# Reshaping a minibinder for a Peptostreptococcus DUF1492 protein

Let's begin with the surface our binder covers: a long, mostly helical face of a DUF1492 domain-containing protein from Peptostreptococcus, where leucines and isoleucines lie among lysines and arginines. Our 73-residue minibinder meets it with two helices and a connecting loop.

The target: MDKKMVKANLQRVYLIKKNIKTLEEQLMEIDTKIKGGAITYSEKVQTSGLGSTESLMCKAVDLQYKINSIISEKLKLIDEIVGNIYKINDNTLEIILKMRYIDCYNWEKIAEKTGYTIRQVHRLHNRALEKYSHIIEF

The starting binder: NQIEFLKGMIAILKAMIRNLQGTDDSDDFLSEDDDDEDDVEVFAEANYEMNKPLIEPLQDFISDIEAEIAKQQ

Backbone model:
């Protein structure tokens, strides 16, 4: 697997975390409107014959379950990637990959936190990608 | 009124679809790589594939809400 595909595999974590955060925020917004709207509808809809609004609320709940199911699938994928990083069994290389792809630090921050030069961080990163590629080979 | 509530729901759902179809935030993290700029296209495609299963259910729900608005007008 070439270096580009290995990096893409790892960089999925950043995209997944960003998507999960956005989905969770939007789920909370939808949930707030459903609960606030359901109270308002209950007061206004106590007249007979308005079951269609209740049907929409049920569909909203079904949608929330679907979104949560997708979030769970995305979290499982992150767990798989983290597990693969730990299969490297080289603490230094694992730390570099974790800081870059799980913690999403920029290269300067990784150098600061590890005490390595930026050049050494990039060298370790290239080596870590090589090790990781052998773990995820398909 | 009830129509304004339903339109508010549509607005939230459309914003969700837009976020799932693309990232409009700055991607300094992704653009910081020193080796390969081609990764940007691979990430966009992979991101869409992960989000794709939510888009149709969201669009279907928007359509259901639009139909309810039409019934009440």

Every binding verdict here is computed from a predicted structure, so neither structures nor outcomes are measured. Each round modifies the best design so far, which we call the parent.

## Round 1: L58E

Binder Leu58, in the second helix, rests against target Leu63. Introduced into the parent, L58E produces a loss in predicted binding. Glutamate still reaches that leucine, but contacts elsewhere drop away. A charge is probably costly on this nonpolar patch.

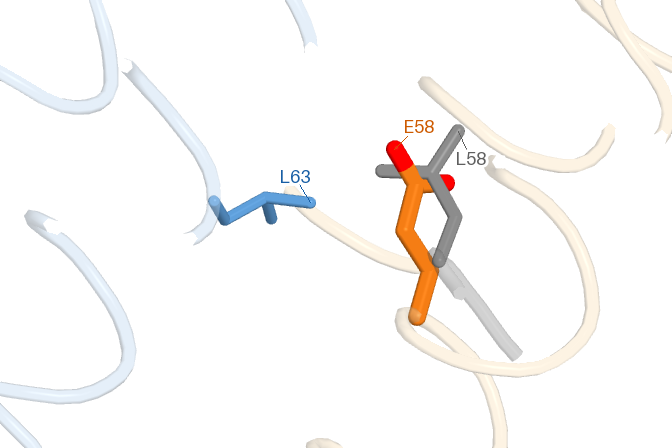
L58E beside target Leu63, with the old side chain gray, the new one orange and the target blue. Dashes in these pictures mark polar contacts in a single prediction; the text goes by what most predictions agree on, which may be fewer bonds.

## Round 2: T23I and F29L

In the binder's loop, Thr23 has no stable partner, while Phe29 lies against target Tyr14, Arg100 and Cys104. The prediction for the pair: probably a wash. Ile23 stays free, and Leu29 settles on target Gln11 and Tyr14, giving up a backbone hydrogen bond to Arg100. A new salt bridge from binder Asp28 to target Lys18 may compensate.

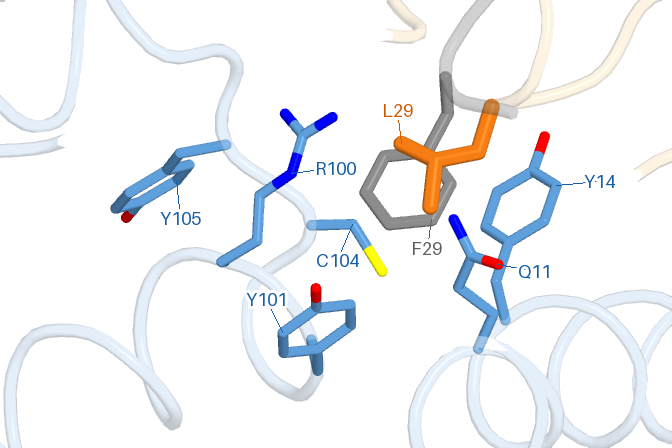
F29L with target Gln11, Tyr14, Arg100 and Cys104.

## Round 3: E32W

Binder Glu32, also in the loop, pairs with target Arg100 and touches Asn106 and Trp107. Applied to the parent, E32W is predicted to be binding-neutral. Tryptophan only grazes the arginine, suggesting that this salt bridge is dispensable.

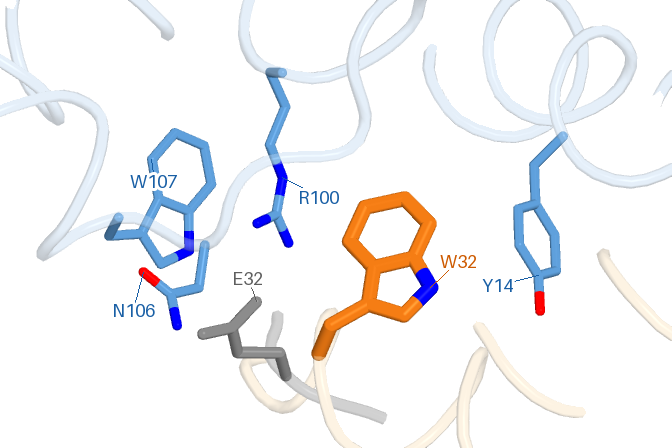
E32W with target Arg100, Asn106 and Trp107.

## Round 4: V42I and P57D

On the binder's second helix, Val42 brushes target Ala8, and Pro57 leans on target Lys66. Looking at both substitutions, the computed verdict is neutral. Ile42 remains peripheral, while Asp57 forms a salt bridge with the lysine, perhaps too exposed to water to count for much.

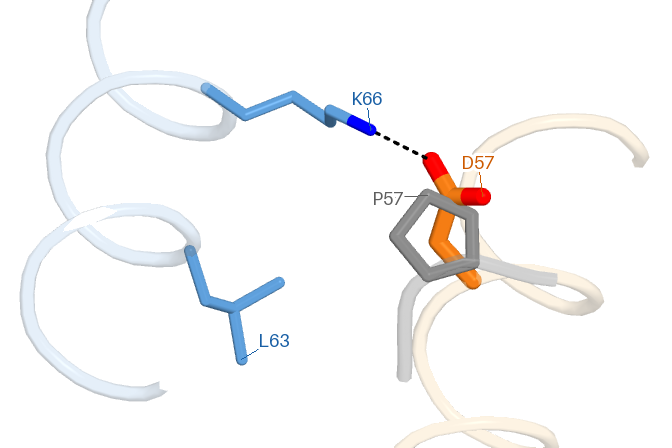
P57D with target Leu63 and Lys66.

## Round 5: F43L

Binder Phe43, on the same helix, sits against target Ala8 and Gln11. Putting leucine there produces a gain in predicted binding. It keeps both partners and adds target Leu15, which binder Asn47 now touches too. The smaller side chain may let the helix seat better. This becomes our parent.

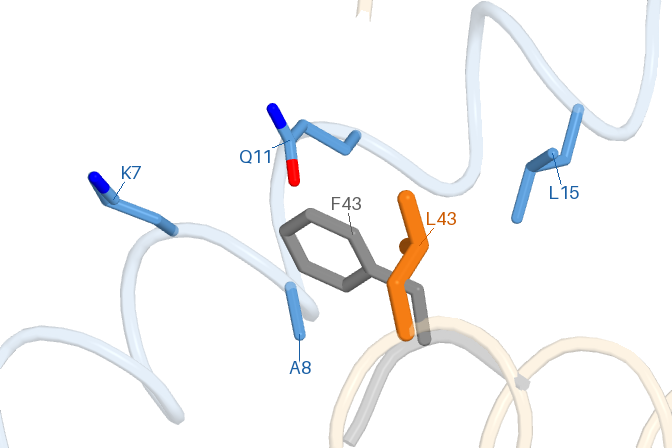
F43L with target Ala8, Gln11 and Leu15.

## Round 6: F29Y

We return to binder Phe29, against target Tyr14, Arg100 and Cys104. F29Y, as modelled: probably no difference. Tyrosine keeps those contacts and adds a hydrogen bond to the arginine's backbone, which may merely replace one to water.

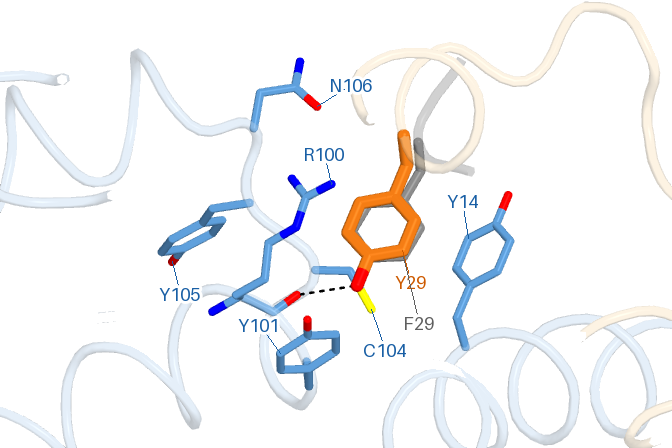
F29Y with target Tyr14, Arg100 and Cys104.

## Round 7: V40D

Binder Val40, early in the second helix, makes no lasting target contact. In the parent, V40D is neutral for predicted binding. Aspartate finds no partner either, which likely explains the indifference.

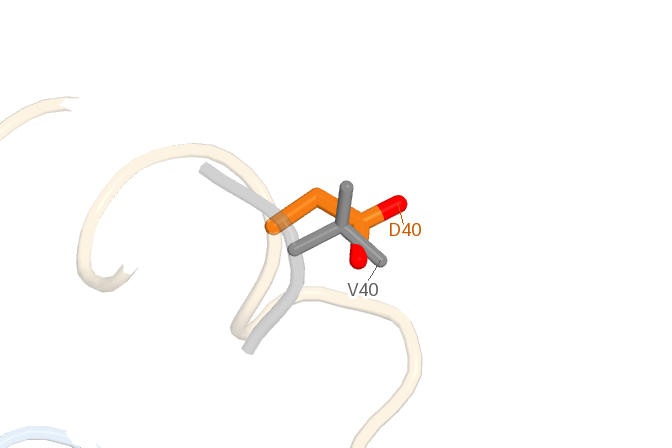
V40D, with no target residue near enough to draw.

## Round 8: N19G and F29Y

Binder Asn19, in the first helix, skims the target's Asn19, Thr22 and Gln26, and binder Phe29 still lies on target Tyr14, Arg100 and Cys104. For this pair, the predicted verdict is favorable, and we carry both forward.

Gly19 just brushes target Thr22, Tyr29 repeats its extra hydrogen bond, and binder Met16 shifts from target Ile30 to Leu23. Since F29Y alone is neutral, we can infer that glycine matters, by itself or with tyrosine, possibly by giving the helix room to settle.

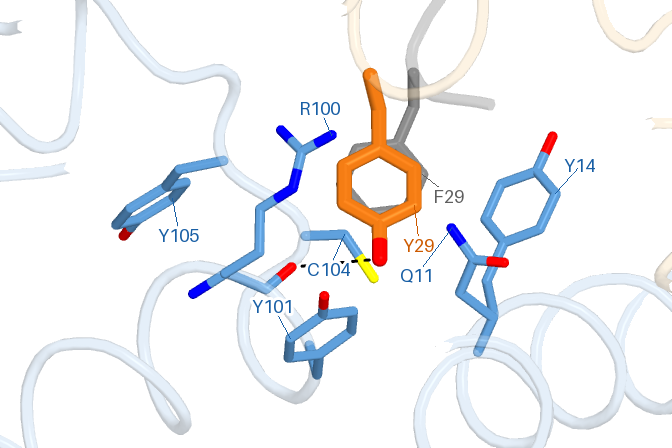
F29Y with target Gln11, Tyr14, Arg100 and Cys104.

## Round 9: D64E

Binder Asp64, in the second helix, forms a salt bridge with target Lys59. Introducing D64E produces no net change in predicted binding. Glutamate keeps the bridge, so either length of acid seems to serve.

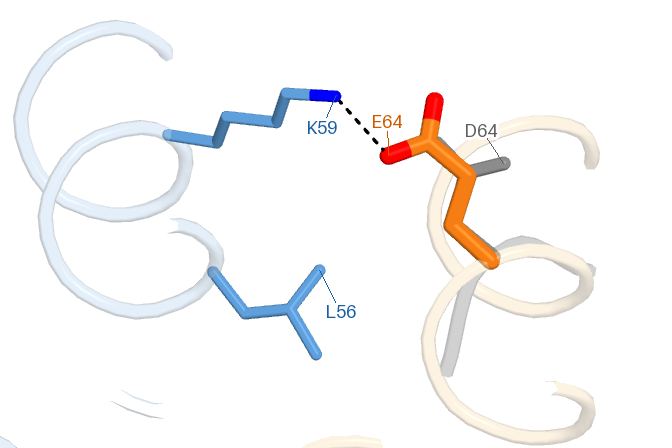
D64E with target Leu56 and Lys59.

## Round 10: L20F

Binder Leu20, in the first helix, nestles against target Asn19, Thr22 and Leu23. The prediction for L20F: a large impairment. Of those partners, phenylalanine keeps only Leu23, and both binder helices lose packing elsewhere. The rigid ring is probably too bulky for this spot.

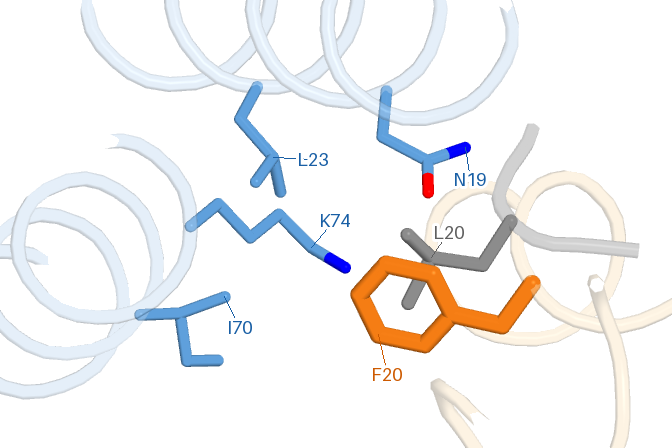
L20F with target Asn19, Leu23, Ile70 and Lys74, the old binder overlaid on the new pose.

## Round 11: E37R

Binder Glu37 sits in the loop without a consistent partner. Applied to the parent, this charge reversal leaves predicted binding about level. Arginine is also unengaged, so its charge presumably goes largely unfelt.

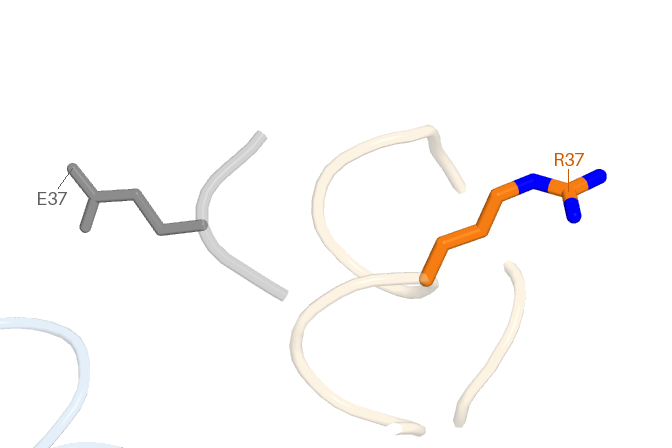
E37R, the old binder overlaid on the new pose, with no target residue in range.

## Round 12: Q2E

Binder Gln2, opening the first helix, hydrogen-bonds to target Thr53. Looking at Q2E, the modelled verdict is neutral. Glutamate rests on target Tyr41 instead, apparently an even trade at the interface's edge.

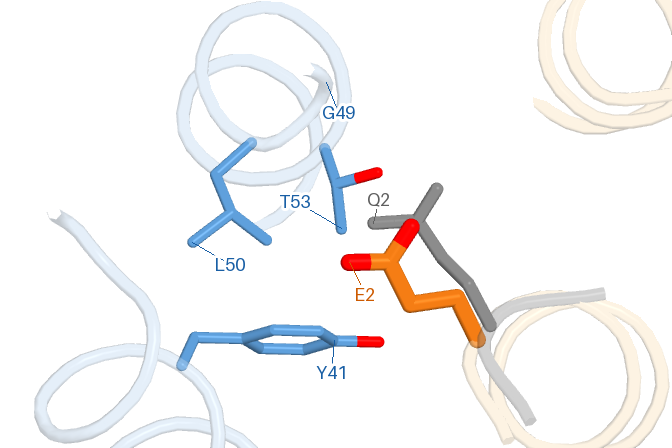
Q2E with target Tyr41 and Thr53.

## Round 13: E37D

Now we shorten the binder's unpartnered Glu37. Introduced into the parent, E37D produces no appreciable change in computed binding. Aspartate also holds on to nothing, consistent with this side chain contributing little.

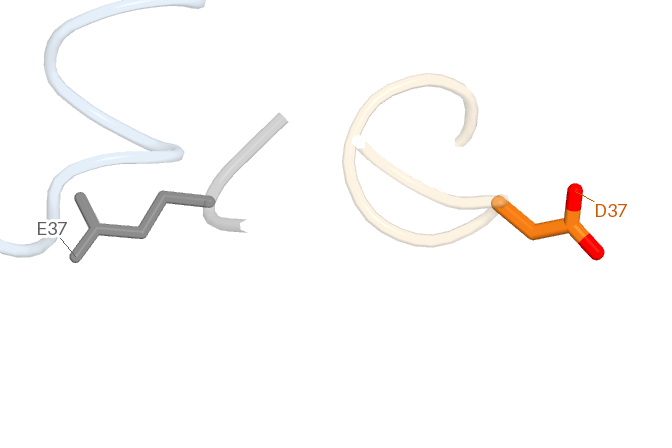
E37D, the old binder overlaid on the new pose, with no target residue in range.

## Round 14: L43F

Binder Leu43 now touches target Gln11 and Leu15, and this substitution restores the original phenylalanine. L43F, as modelled: probable impairment. The ring reaches the same partners, so merely touching Leu15 cannot explain leucine's advantage. Binder Asn47 loses its hydrogen bond to target Asn19, and binder Leu54 leaves target Ile67, again suggesting that size affects how the helix sits.

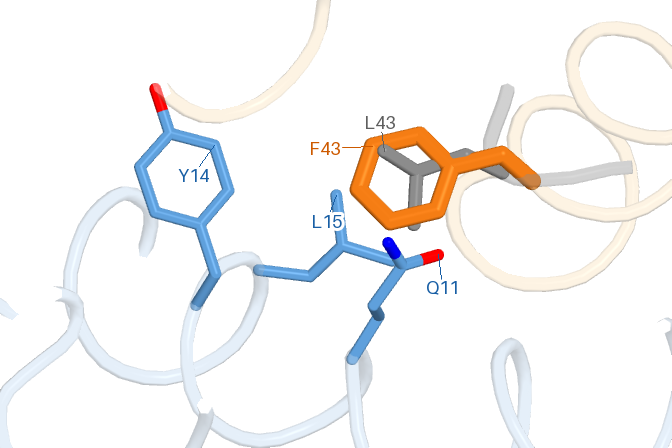
L43F with target Gln11, Tyr14 and Leu15.

## Round 15: I12Y

Binder Ile12, in the first helix, fits among target Gln26, Glu29, Ile30 and Lys33. Applied to the parent, I12Y strongly disfavors predicted binding. Tyrosine retains only the lysine, which binder Phe5 and Met9 both lose. A long aromatic side chain likely pushes this stretch out of position.

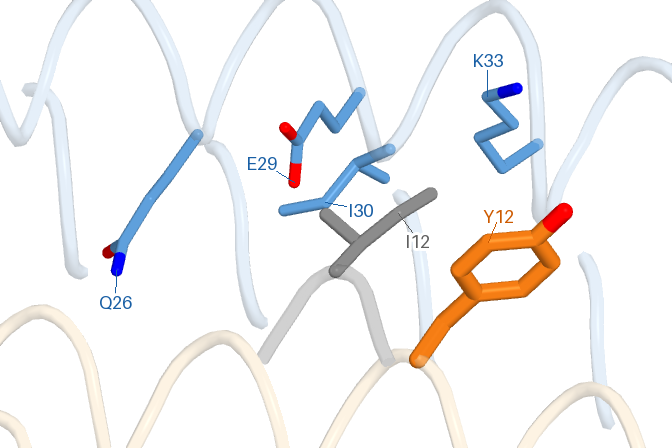
I12Y with target Gln26, Glu29, Ile30 and Lys33.

## Round 16: A46I

Binder Ala46, in the second helix, scarcely reaches target Leu15. For A46I, the computed verdict is favorable. Isoleucine lies against both Ala8 and Leu15 of the target, plausibly filling nonpolar space that a methyl group leaves open. The substitution joins the parent.

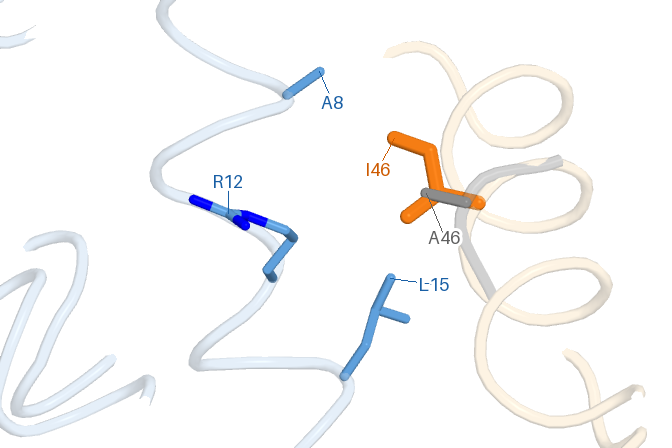
A46I with target Ala8, Arg12 and Leu15.

## Round 17: E32D

In this parent, the binder's Glu32 has no persistent target contact. Introducing E32D produces no net change in expected binding. Yet aspartate pairs with target Arg100, touches Asn106 and Trp107, and hydrogen-bonds to that tryptophan's backbone. The contacts don't explain the flat result.

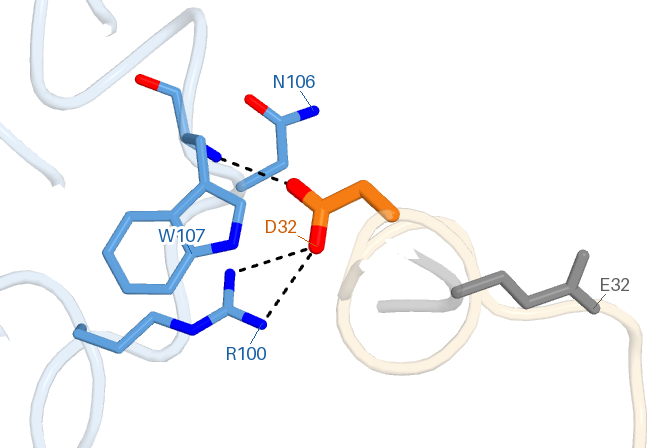
E32D with target Arg100, Asn106 and Trp107, the old binder overlaid on the new pose.

## Round 18: D33N and P57D

Binder Asp33, in the loop, hydrogen-bonds to target His122, and binder Pro57 now only grazes target Lys66. Taking them together, the predicted verdict is neutral. Asn33 switches its hydrogen bond to target Arg100, and Asp57 again pairs with the lysine. The loop seems to have several comparable arrangements.

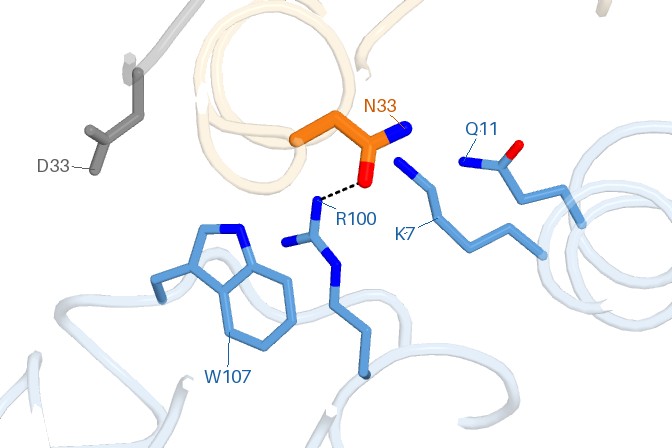
D33N with target Lys7, Arg100 and Trp107, the old binder overlaid on the new pose.

## Round 19: S26I

Binder Ser26 is another loop residue without a regular partner. Applied to the parent, S26I is modelled as binding-neutral. Isoleucine reaches target Leu15, but binder Asp27 lets go of target Tyr14, so gains and losses may cancel.

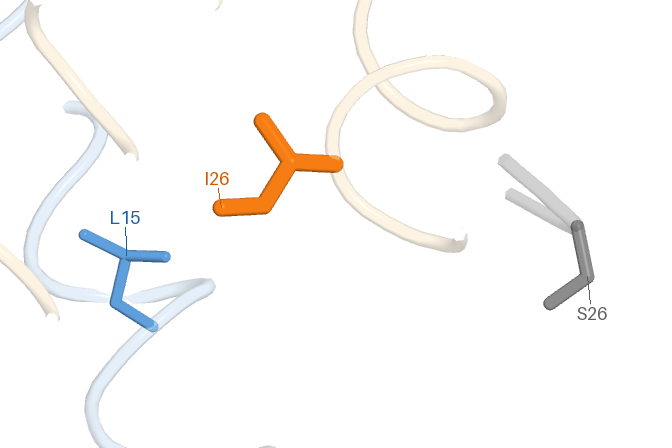
S26I with target Leu15, the old binder overlaid on the new pose.

## The resulting design: N19G, F29Y, F43L and A46I

Our best design comes from round 16, and its predicted binding is far better than that of the start, with a confidently modelled interface.

Its sequence: NQIEFLKGMIAILKAMIRGLQGTDDSDDYLSEDDDDEDDVEVLAEINYEMNKPLIEPLQDFISDIEAEIAKQQ

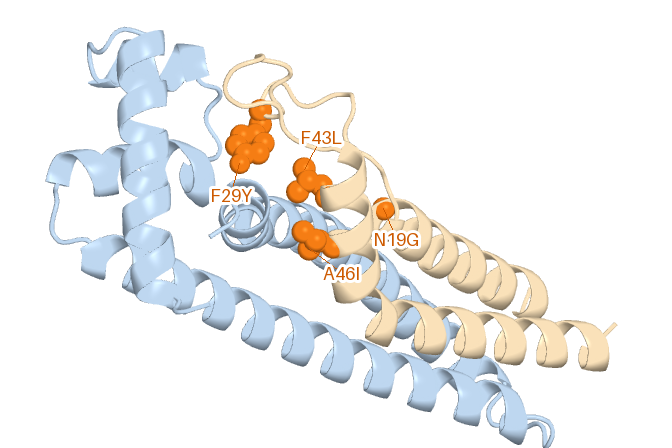
The whole final complex, target pale blue and binder pale orange, with side chains that differ from the start as orange spheres.

## What this target wants

The predictions favor closely fitted nonpolar side chains along both binder helices. On the first, Ile12 sits by target Ile30 and Leu20 by target Leu23, supported by binder Phe5, Met9 and Met16. On the second, leucine is preferred to phenylalanine at 43 and isoleucine to alanine at 46, facing target Ala8, Gln11 and Leu15. Binder Met50, Leu54, Leu58 and Phe61 continue that stripe, although of these only Leu58 is tested.

Binder Gly19 is favored in combination with Tyr29, which lays the loop against target Tyr14, Arg100 and Cys104. The loop's acidic residues meet target lysines and Arg100, but the other loop substitutions we try, like the added salt bridges, bring no predicted gain.

The predictions argue against aromatic bulk at binder positions 12, 20 and 43, and against a negative charge at 58. They favor medium-sized aliphatic side chains there, large enough to reach the target and small enough to leave neighboring contacts in place.